Biochemist: The target is a DUF6388 family protein from Robbsia, possibly one domain of it, and the binder is a nanobody. Residues are numbered sequentially along each chain, not by an antibody scheme.
Target sequence: MSPEQLAEATRRFLEKNPKIANRIDMAAISDARQHDVSEDETRRFHIERAIGQQARMFNLDPYRYLLRLGVDDPAERERLSDAYDREAAQELGMTLEEYRKPTAAH
Starting nanobody: EVQLVESGGGVVQPGGSLRLSCVASRISIALSPIAWYRQTPGNQRDWLATIYSSGKPFYADSVKGRFTVSRDNAKNTVYLQMNSLRPEDTALYYCRDRMVDYWGQGTLVTVSS

Predicted complex (target, then binder):
């Protein structure tokens, strides 16, 4: 997916989950003070962790979850998903069918 | 601008070890599968290893048992520990974010007797 699609997915995630967004903001402020680091970098880390947790709750890998949020065109989602899966399966020495099984640990 | 930056390459004797780092900026890689590749002049890039967001690693047969991939999401970094290095491991080593399809610039590893 593109950086623009990822940014859009991230914005939509936060809009749909305002309580999580508030917890992320407070955690980022606290961590930045404790470690003397950028709030923006710390905030990004917490956002990505929260997205990963939500993806698991929907029984999706993070890529599929973010595609649903950030890519509106179903044909584009399918093309992106297929390209991603085919290359990963080839590298891992799996069939595409094996790679796509819900129980495959990725 | 999004960047992946590899480091830790250098010159080492056969049987030696190196640890490569892949540090991301302007994106979090915590959700991304991060893969390592290497390339010699005139050849295609060879896949070596991938580490998924779960922490589960996968390896090409040519490097199993010698190379270990790991991640530290707090530092936005992935590592490639390379042990028992051989002259044929001499290459330019790249990391890649599989989610947004970004590549690093590469770090050179030279294994020379």
């Amino acid at each position: 997916m593109s950086p623009e699609q990822l940014a859009e997915a991230t914005r939509r995630f936060l809009e749909k989950n305002p309580k999580i967004a508030n917890r992320i903001d407070m955690a980022a402020i606290s961590d930045a003070r404790q470690h003397d680091v950028s709030e923006d970098e710390t905030r990004r880390f917490h956002i990505e962790r929260a997205i990963g947790q939500q993806a698991r709750m929907f029984n999706l890998d993070p890529y599929r979850y973010l595609l649903r949020l950030g890519v509106d065109d179903p044909a584009e989602r399918e093309r992106l998903s297929d390209a991603y899966d085919r290359e990963a399966a080839q590298e891992l020495g799996m069939t595409l069918e094996e790679y796509r099984k819900p129980t495959a640990a990725h | 601008e999004v960047q992946l930056v590899e480091s830790g390459g250098g010159v080492v004797q056969p049987g030696g070890s190196l640890r490569l780092s892949c540090v991301a900026s302007r994106i979090s890689i915590a959700l991304s599968p991060i893969a390592w590749y290497r390339q010699t002049p005139g050849n295609q890039r060879d896949w070596l290893a991938t580490i998924y967001s779960s922490g589960k690693p996968f390896y090409a047969d040519s490097v199993k048992g010698r190379f270990t991939v790991s991640r530290d999401n707090a530092k936005n970094t992935v590592y490639l520990q390379m042990n028992s290095l051989r002259p044929e491991d001499t290459a330019l080593y790249y990391c890649r974010d599989r989610m947004v399809d970004y590549w690093g610039q590469g770090t050179l590893v030279t294994v020379s007797s």
The structures and outcomes here are all computed, and no experiment has yet checked any of them. What does the double mutant R96P, Y102S do, with both mutations in CDR3?

Structural biologist: It is predicted to bind much worse, so the starting sequence remains the working design; only a mutant predicted to do better replaces it. Arg96 forms a salt bridge with the target's Glu87, and Tyr102 packs against the target's Pro3. The model finds no dependable placement for the mutant, so its new contacts can't be read. Proline has no charge to offer Glu87, which probably hurts, but the two mutations can't be separated.

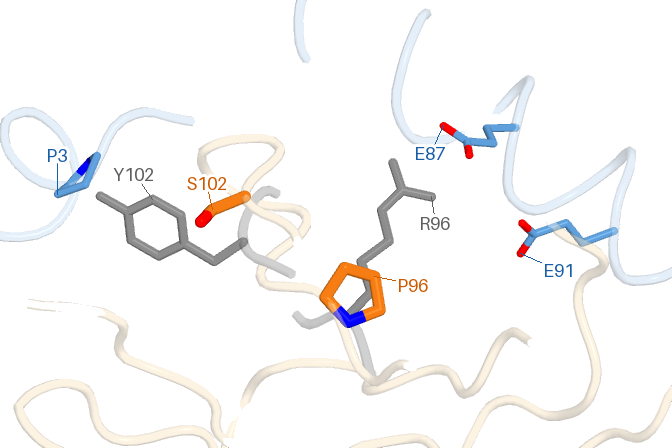
R96P and Y102S laid onto the earlier design's pose, with old side chains gray, new ones orange and the target's Pro3, Glu87 and Glu91 blue. Here and below, any dashes link polar atoms that lie close in one sampled model; the discussion ignores those that don't recur across predictions.

Biochemist: Next, S53T in CDR2, a change of one methyl group?

Structural biologist: The modelled interface deteriorates. Ser53 only grazes the target's Pro62, and Thr53 has no lasting contact at all. Elsewhere, the binder's Arg98 gains a salt bridge with the target's Glu91 but loses its packing on Tyr84, while the binder's Tyr37 no longer packs on Glu91. Perhaps the added bulk is poorly tolerated, though the contacts don't prove it. Ser53 stays.

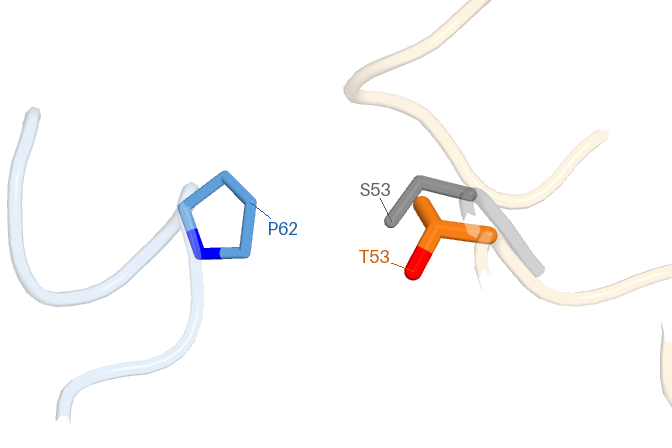
S53T, shown with the target's Pro62.

Biochemist: What about A30K in CDR1 together with R98L in CDR3?

Structural biologist: Predicted affinity falls sharply, and neither mutation is kept. In the working design Ala30 lightly touches the target's Glu48. Arg98 does far more: it forms a salt bridge with Glu87, packs on Tyr84 and Glu87, and hydrogen-bonds to the backbone of Tyr84. The mutant has no reliable modelled pose. Leucine can't replace a positive charge beside Glu87, a likely part of the problem, but A30K may contribute too.

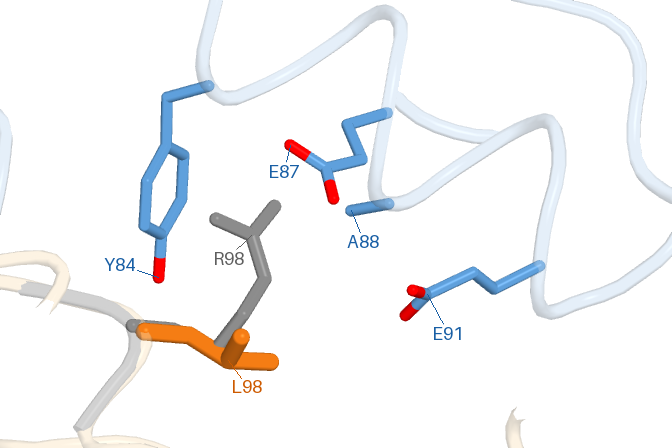
R98L laid onto the earlier design's pose, with the target's Tyr84, Glu87, Ala88 and Glu91.

Biochemist: Then take CDR3 position 98 on its own: R98P?

Structural biologist: This mutant is also predicted to bind much worse, and here a single mutation is responsible. The same Arg98 contacts with the target's Tyr84 and Glu87 are at stake, and again no trustworthy pose emerges. Proline's side chain has neither the charge nor the hydrogen-bonding ability of arginine, which plausibly explains the drop. The working design is still the starting sequence.

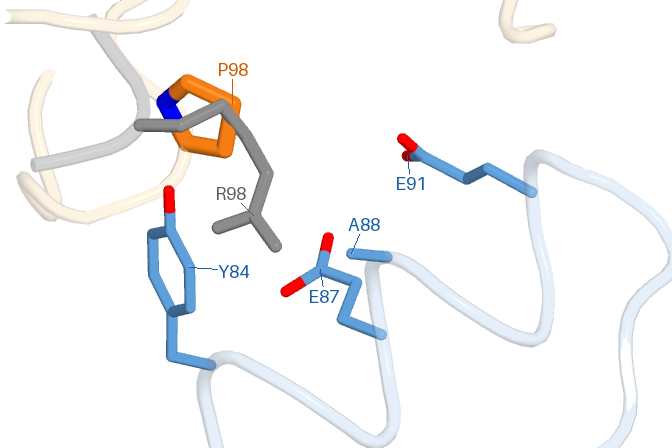
R98P laid onto the earlier design's pose, with the target's Tyr84, Glu87, Ala88 and Glu91.

Biochemist: How does Y52T in CDR2 fare when combined with V100L in CDR3?

Structural biologist: The modelled interface gets worse, although the local contacts look respectable. Tyr52 packs on the target's His106; Thr52 still does, and its side chain adds a hydrogen bond to the His106 backbone. Val100 barely meets the target's Met1 and Leu6, whereas Leu100 packs on both. Losing the aromatic ring at 52 may cost more than these gains, but the pair leaves that open. Both mutations are dropped.

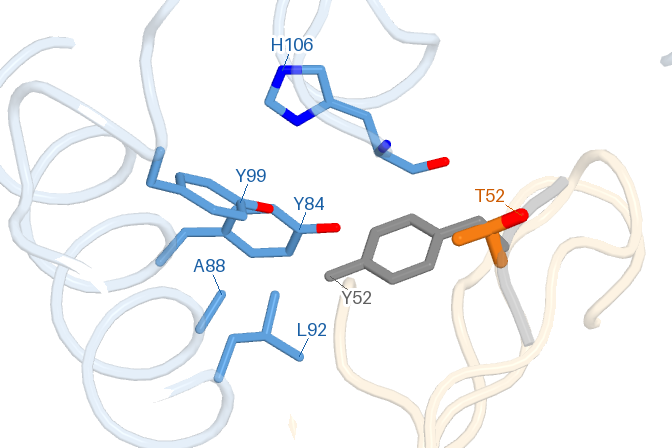
Y52T, shown with the target's Tyr84, Ala88, Leu92, Tyr99 and His106.

Biochemist: And R26F in CDR1 with S54A in CDR2?

Structural biologist: Predicted affinity falls, and the working design is unchanged. Residue 26 has no steady target contact as either arginine or phenylalanine. Ser54 brushes the target's His106, a touch that Ala54 loses. Further away, the binder's Trp47 and Thr50 gain hydrogen bonds to the target's Glu91, and Pro33 packs on Tyr84; in exchange, Tyr37 loses its packing on Glu91 and Arg98 its packing on Tyr84. Such a mixed balance doesn't explain the result.

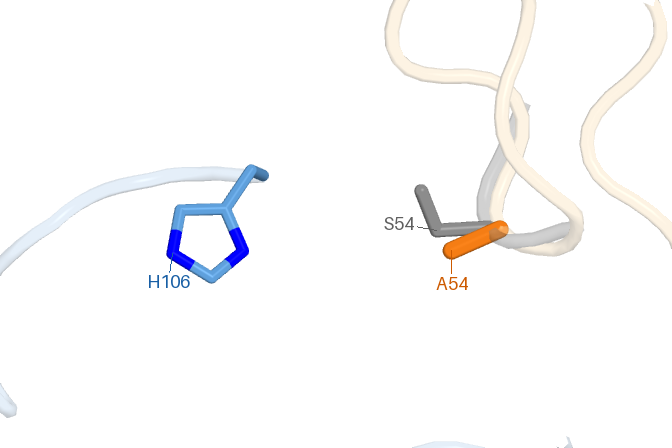
S54A, shown with the target's His106.

Biochemist: What if a CDR1 side chain is removed altogether, with S28G?

Structural biologist: This mutant is predicted to bind better, so S28G enters the working design. Ser28 packs on the target's Glu48; Gly28 instead makes a hydrogen bond to Glu48 through its own backbone. With no side chain in the way, the backbone can probably come closer. The binder's Pro33 also gains packing on the target's Tyr84, while Tyr102 gives up Pro3.

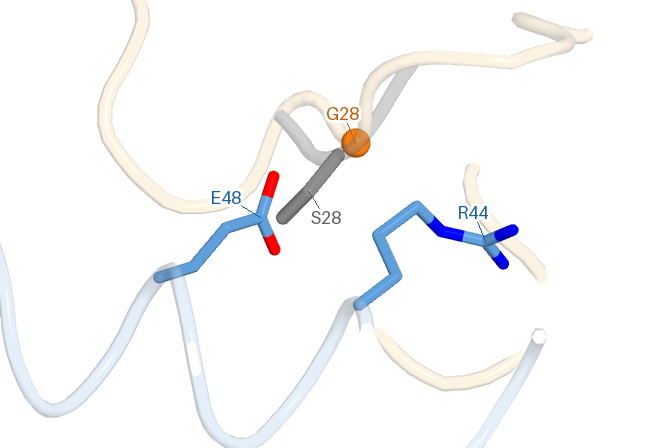
S28G, shown with the target's Arg44 and Glu48.

Biochemist: With Gly28 in place, does R98H in CDR3 work?

Structural biologist: No, the modelled interface deteriorates badly. In the new working design, Arg98 forms salt bridges with both Glu87 and Glu91 of the target, packs on Glu87 and hydrogen-bonds to the Tyr84 backbone. The histidine mutant has no settled pose to compare. Histidine is largely uncharged at neutral pH, so it is probably a weak partner for two acidic residues. Arg98 stays.

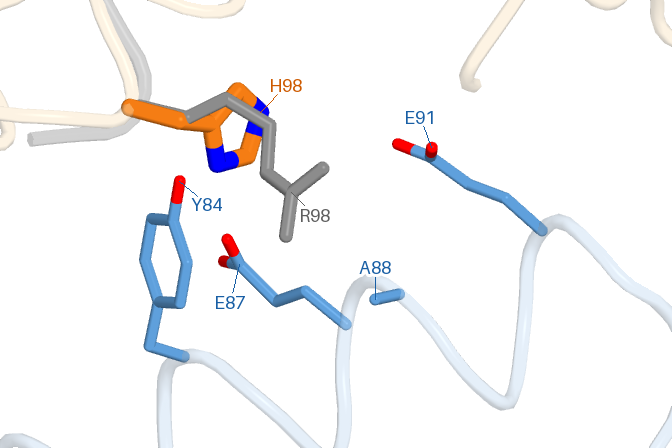
R98H laid onto the earlier design's pose, with the target's Tyr84, Glu87, Ala88 and Glu91.

Biochemist: Now I27V in CDR1 and F58Y in CDR2, together?

Structural biologist: Predicted affinity rises, and both mutations are carried forward. Phe58 packs on the target's Leu92; Tyr58 keeps that contact, adds packing on Met94 and forms a hydrogen bond to His106. Tyrosine seems to suit this spot because it pairs an aromatic ring with a polar hydroxyl. At 27, isoleucine's packing on the target's Leu6 gives way to a light touch on Arg44. F58Y has the clearer contact gains, but the benefit can't be assigned to it alone.

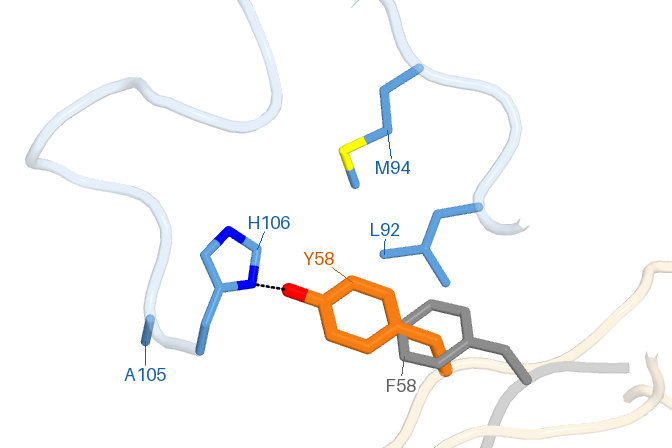
F58Y, shown with the target's Leu92, Met94, Ala105 and His106.

Biochemist: Y52T in CDR2 came up earlier with a partner. What does it do alone, in this new background?

Structural biologist: It is predicted to bind worse. Tyr52 now packs on the target's Tyr99 and His106 and hydrogen-bonds to Tyr99; Thr52 packs only on Ala105. The smaller side chain, with no ring, likely leaves much of that surface uncovered. Arg98 gains a salt bridge with the target's Glu91, but the backbone hydrogen bond from the binder's Ile29 to Glu48 disappears. Tyr52 is retained.

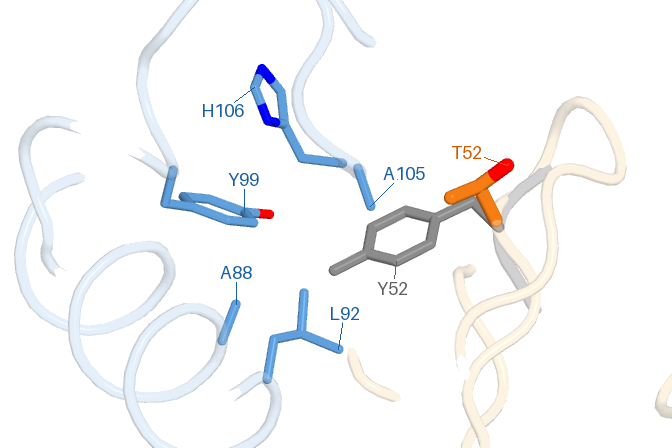
Y52T, shown with the target's Ala88, Leu92, Tyr99, Ala105 and His106.

Biochemist: P33V in CDR1 plus Y102M in CDR3?

Structural biologist: The modelled interface deteriorates greatly, and the working design stands. The mutated positions themselves say little: both Pro33 and Val33 merely skim the target's Tyr84, and residue 102 has no lasting contact before or after. The losses lie elsewhere. Ile29 and Ala30 of the binder lose their contacts with the target's Glu48, and Met99 loses Met1. These don't show which mutation is to blame.

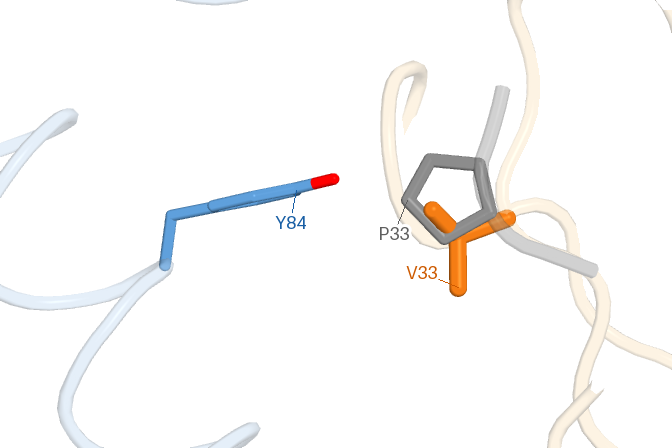
P33V, shown with the target's Tyr84.

Biochemist: And I29V in CDR1 with S54N in CDR2?

Structural biologist: Predicted affinity falls, so neither is adopted. Ile29 makes a backbone hydrogen bond to the target's Glu48, while Val29 only grazes that residue. Ser54's light touches on Ala105 and His106 vanish with asparagine. Trp47, Thr50 and Arg98 of the binder all gain polar contacts with the target's Glu91, but Tyr37 loses packing there, Trp47 loses Leu92, and Tyr52 loses its hydrogen bond to Tyr99. Weaker packing may outweigh the polar gains.

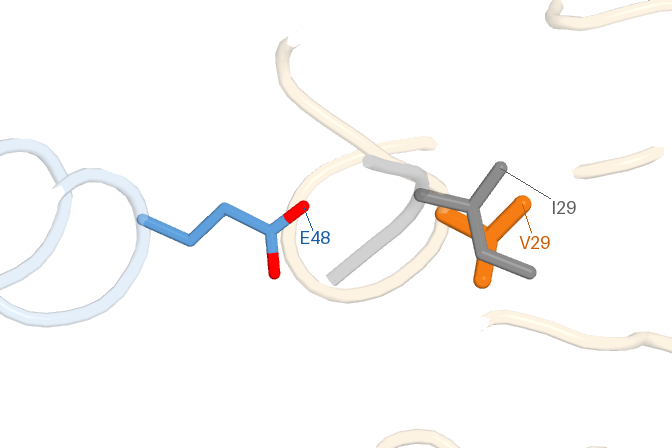
I29V, shown with the target's Glu48.

Biochemist: Next is S53D in CDR2 with R98P in CDR3.

Structural biologist: That mutant is predicted to bind far worse. Ser53 barely reaches the target's Pro62, while Arg98 bridges to Glu87, packs on it and hydrogen-bonds to the Tyr84 backbone. No pose is dependable enough to show what replaces these. Losing the positive charge at 98 is again a likely factor, in line with R98P alone, but the effect of S53D stays hidden. Neither is kept.

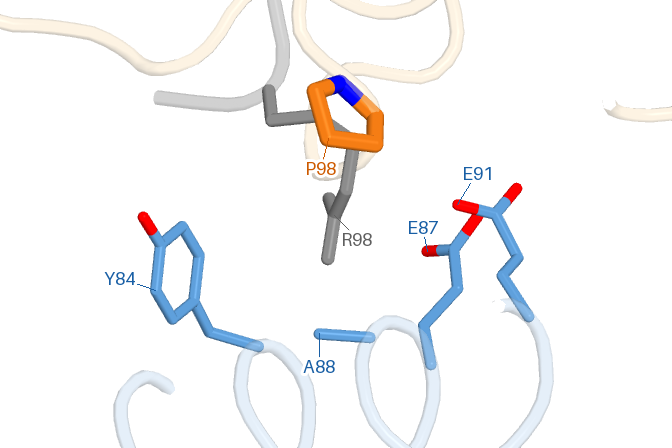
R98P laid onto the earlier design's pose, with the target's Tyr84, Glu87, Ala88 and Glu91.

Biochemist: What about a larger ring in CDR1 and a bare position in CDR2: L31W, Y52G?

Structural biologist: The modelled interface is much worse. Leu31 packs on the target's Glu48, Ile51 and Pro62; Trp31 keeps Glu48 and Pro62 but exchanges Ile51 for Leu66. Gly52 loses every contact Tyr52 had with Tyr99 and His106, as expected without a side chain. The binder's Tyr37, Trp47 and Lys56 also lose packing, despite new contacts from Thr50, Arg98 and Met99. The share owed to each mutation is unknown, and both are discarded.

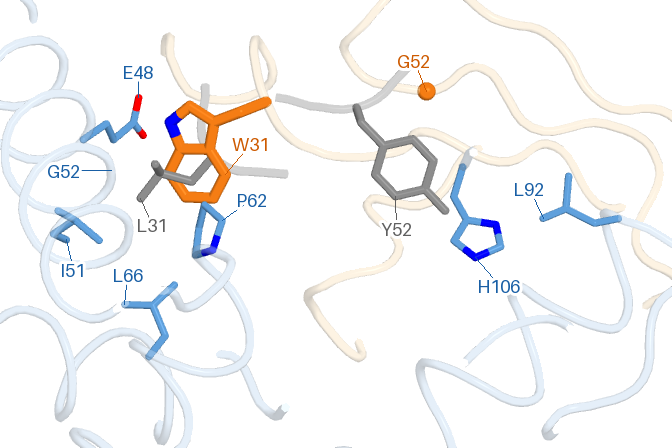
L31W and Y52G, shown with the target's Glu48, Ile51, Gly52, Pro62, Leu66, Leu92 and His106.

Biochemist: V100L returns, this time with its CDR3 neighbor D101N. The result?

Structural biologist: Predicted affinity rises, and both mutations join the working design. Val100 packs on the target's Ser2 and Pro3; Leu100 packs on Met1 and Leu6 instead. The longer hydrophobic side chain probably suits those hydrophobic partners. Residue 101 touches nothing steadily in either form, so any contribution from D101N is unclear. The binder's Ser54 gains a hydrogen bond to the Ala105 backbone, though Ile29 loses its bond to Glu48 and Met99 its packing on Pro62.

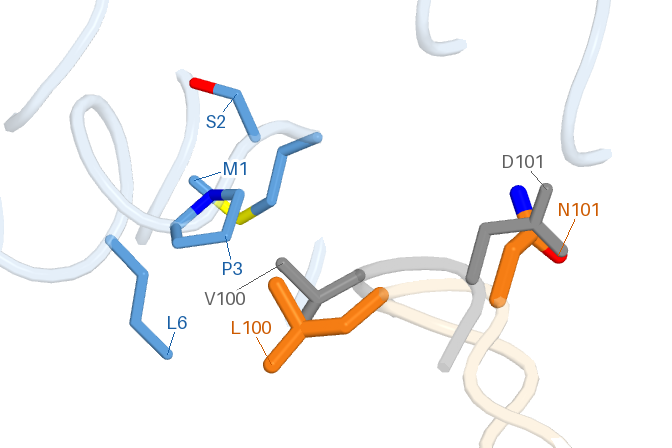
V100L and D101N, shown with the target's Met1, Ser2, Pro3 and Leu6.

Biochemist: Does a charge work at CDR2 position 52, with Y52D?

Structural biologist: It is predicted to bind worse, so Tyr52 remains. The tyrosine's packing on the target's Tyr99 and His106, and its hydrogen bond to Tyr99, are all lost, and Asp52 finds no stable partner. A small, charged side chain is likely a poor substitute for an aromatic ring here. Ser54 and Tyr58 of the binder lose contacts as well, and new ones from Thr50, Arg98 and Met99 don't appear to compensate.

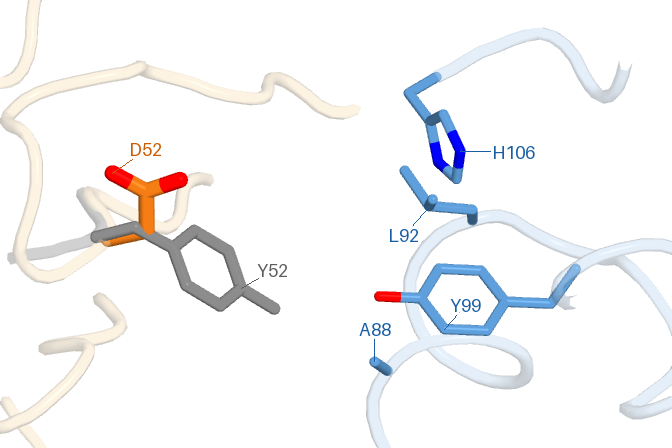
Y52D, shown with the target's Ala88, Leu92, Tyr99 and His106.

Biochemist: V27P in CDR1 with S53N in CDR2?

Structural biologist: The modelled interface deteriorates, even though both sites gain contact. Pro27 packs on the target's Arg44, which Val27 only grazes, and Asn53 packs on Pro62, where Ser53 makes a passing touch. Meanwhile the binder's Asn73 loses the target's Phe45, and Met99 loses Met1. Those distant losses may matter, but the contacts don't settle it. The working design holds.

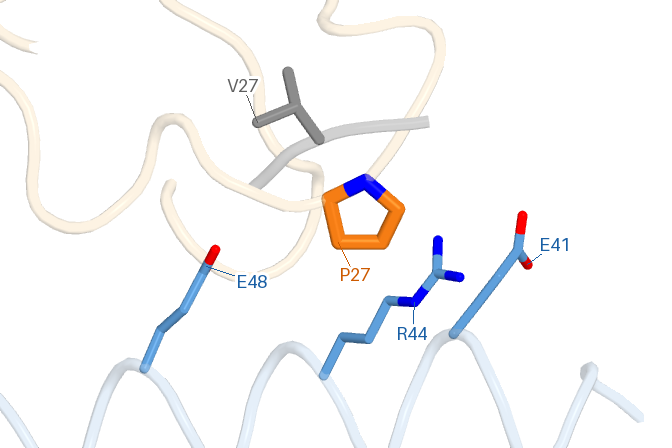
V27P, shown with the target's Glu41, Arg44 and Glu48.

Biochemist: And R98Y, putting an aromatic residue at that CDR3 position?

Structural biologist: Predicted affinity falls steeply. Arg98 still has its salt bridge and packing with the target's Glu87 and its hydrogen bond to the Tyr84 backbone. The tyrosine mutant yields no pose worth interpreting. Tyrosine can hydrogen-bond, but it lacks the positive charge, which is probably what Glu87 calls for. Arginine stays.

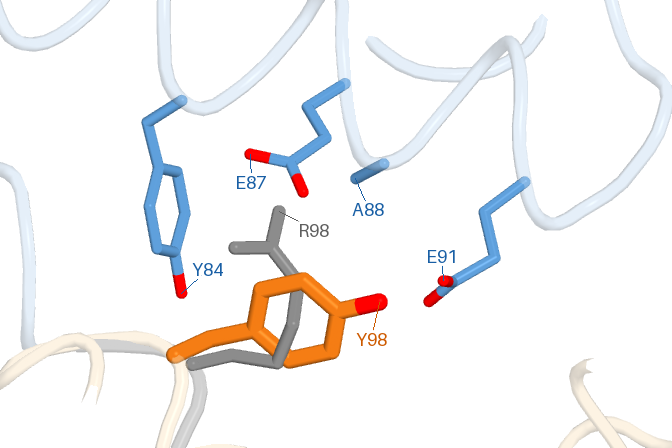
R98Y laid onto the earlier design's pose, with the target's Tyr84, Glu87, Ala88 and Glu91.

Biochemist: What of R26L and L31F, both in CDR1?

Structural biologist: The pair is predicted to bind far worse and is not kept. Arg26's faint touch on the target's Arg44 is gone with leucine. Phe31 holds on to Glu48 and Pro62 but gives up Ile51 for Leu66. Gly28 regains a backbone hydrogen bond to Glu48, and Tyr52 packs on Leu92, yet Asn73 and Ala74 lose Phe45, and Met99 loses Met1. The bulkier ring may fit poorly, but the drop is larger than these contacts explain.

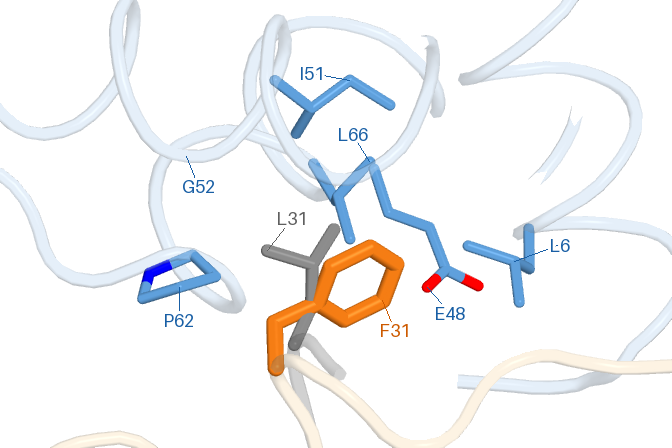
L31F, shown with the target's Leu6, Glu48, Ile51, Gly52, Pro62 and Leu66.

Biochemist: Which design comes out best overall, and what does this target want from a binder?

Structural biologist: The best is the working design carrying S28G, I27V, F58Y, V100L and D101N, predicted to bind far better than the starting nanobody.
Best design: EVQLVESGGGVVQPGGSLRLSCVASRVGIALSPIAWYRQTPGNQRDWLATIYSSGKPYYADSVKGRFTVSRDNAKNTVYLQMNSLRPEDTALYYCRDRMLNYWGQGTLVTVSS

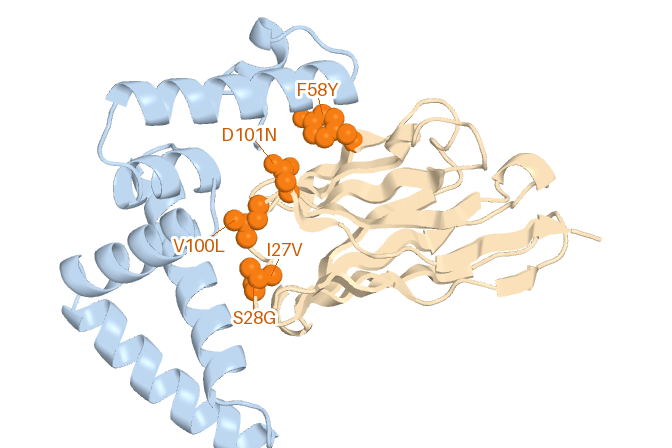
The whole final complex, with the target pale blue, the binder pale orange and the side chains that differ from the start as orange spheres.

Structural biologist: The predictions favor, above all, an arginine at 98, facing the target's Glu87 and the Tyr84 backbone. Proline, histidine and tyrosine each fail there alone, and leucine fails in a pair. Arg96 also bridges to Glu87 and looks worth keeping, though it was changed only alongside Tyr102.

CDR2 needs aromatic side chains with a polar group: Tyr52 against the target's Tyr99 and His106, and Tyr58 against Leu92, Met94 and His106. Threonine and aspartate are both worse at 52. The case for Tyr58 over phenylalanine is softer, because I27V came with it.

Hydrophobic side chains suit the surface around the target's Met1, Leu6, Tyr63 and Leu66, where Met99 and Leu100 sit. Leu100 helped beside D101N but not beside Y52T, so its own effect is unproven. In CDR1, glycine at 28 is favored near Glu48, and Leu31 is a sensible choice: tryptophan and phenylalanine both accompanied large drops, though always with a partner mutation.

What to avoid is losing the positive charge at 98, shrinking Tyr52, or adding even a methyl at Ser53. Nor is contact counting enough, since some mutants gain local contacts and are still predicted to bind worse.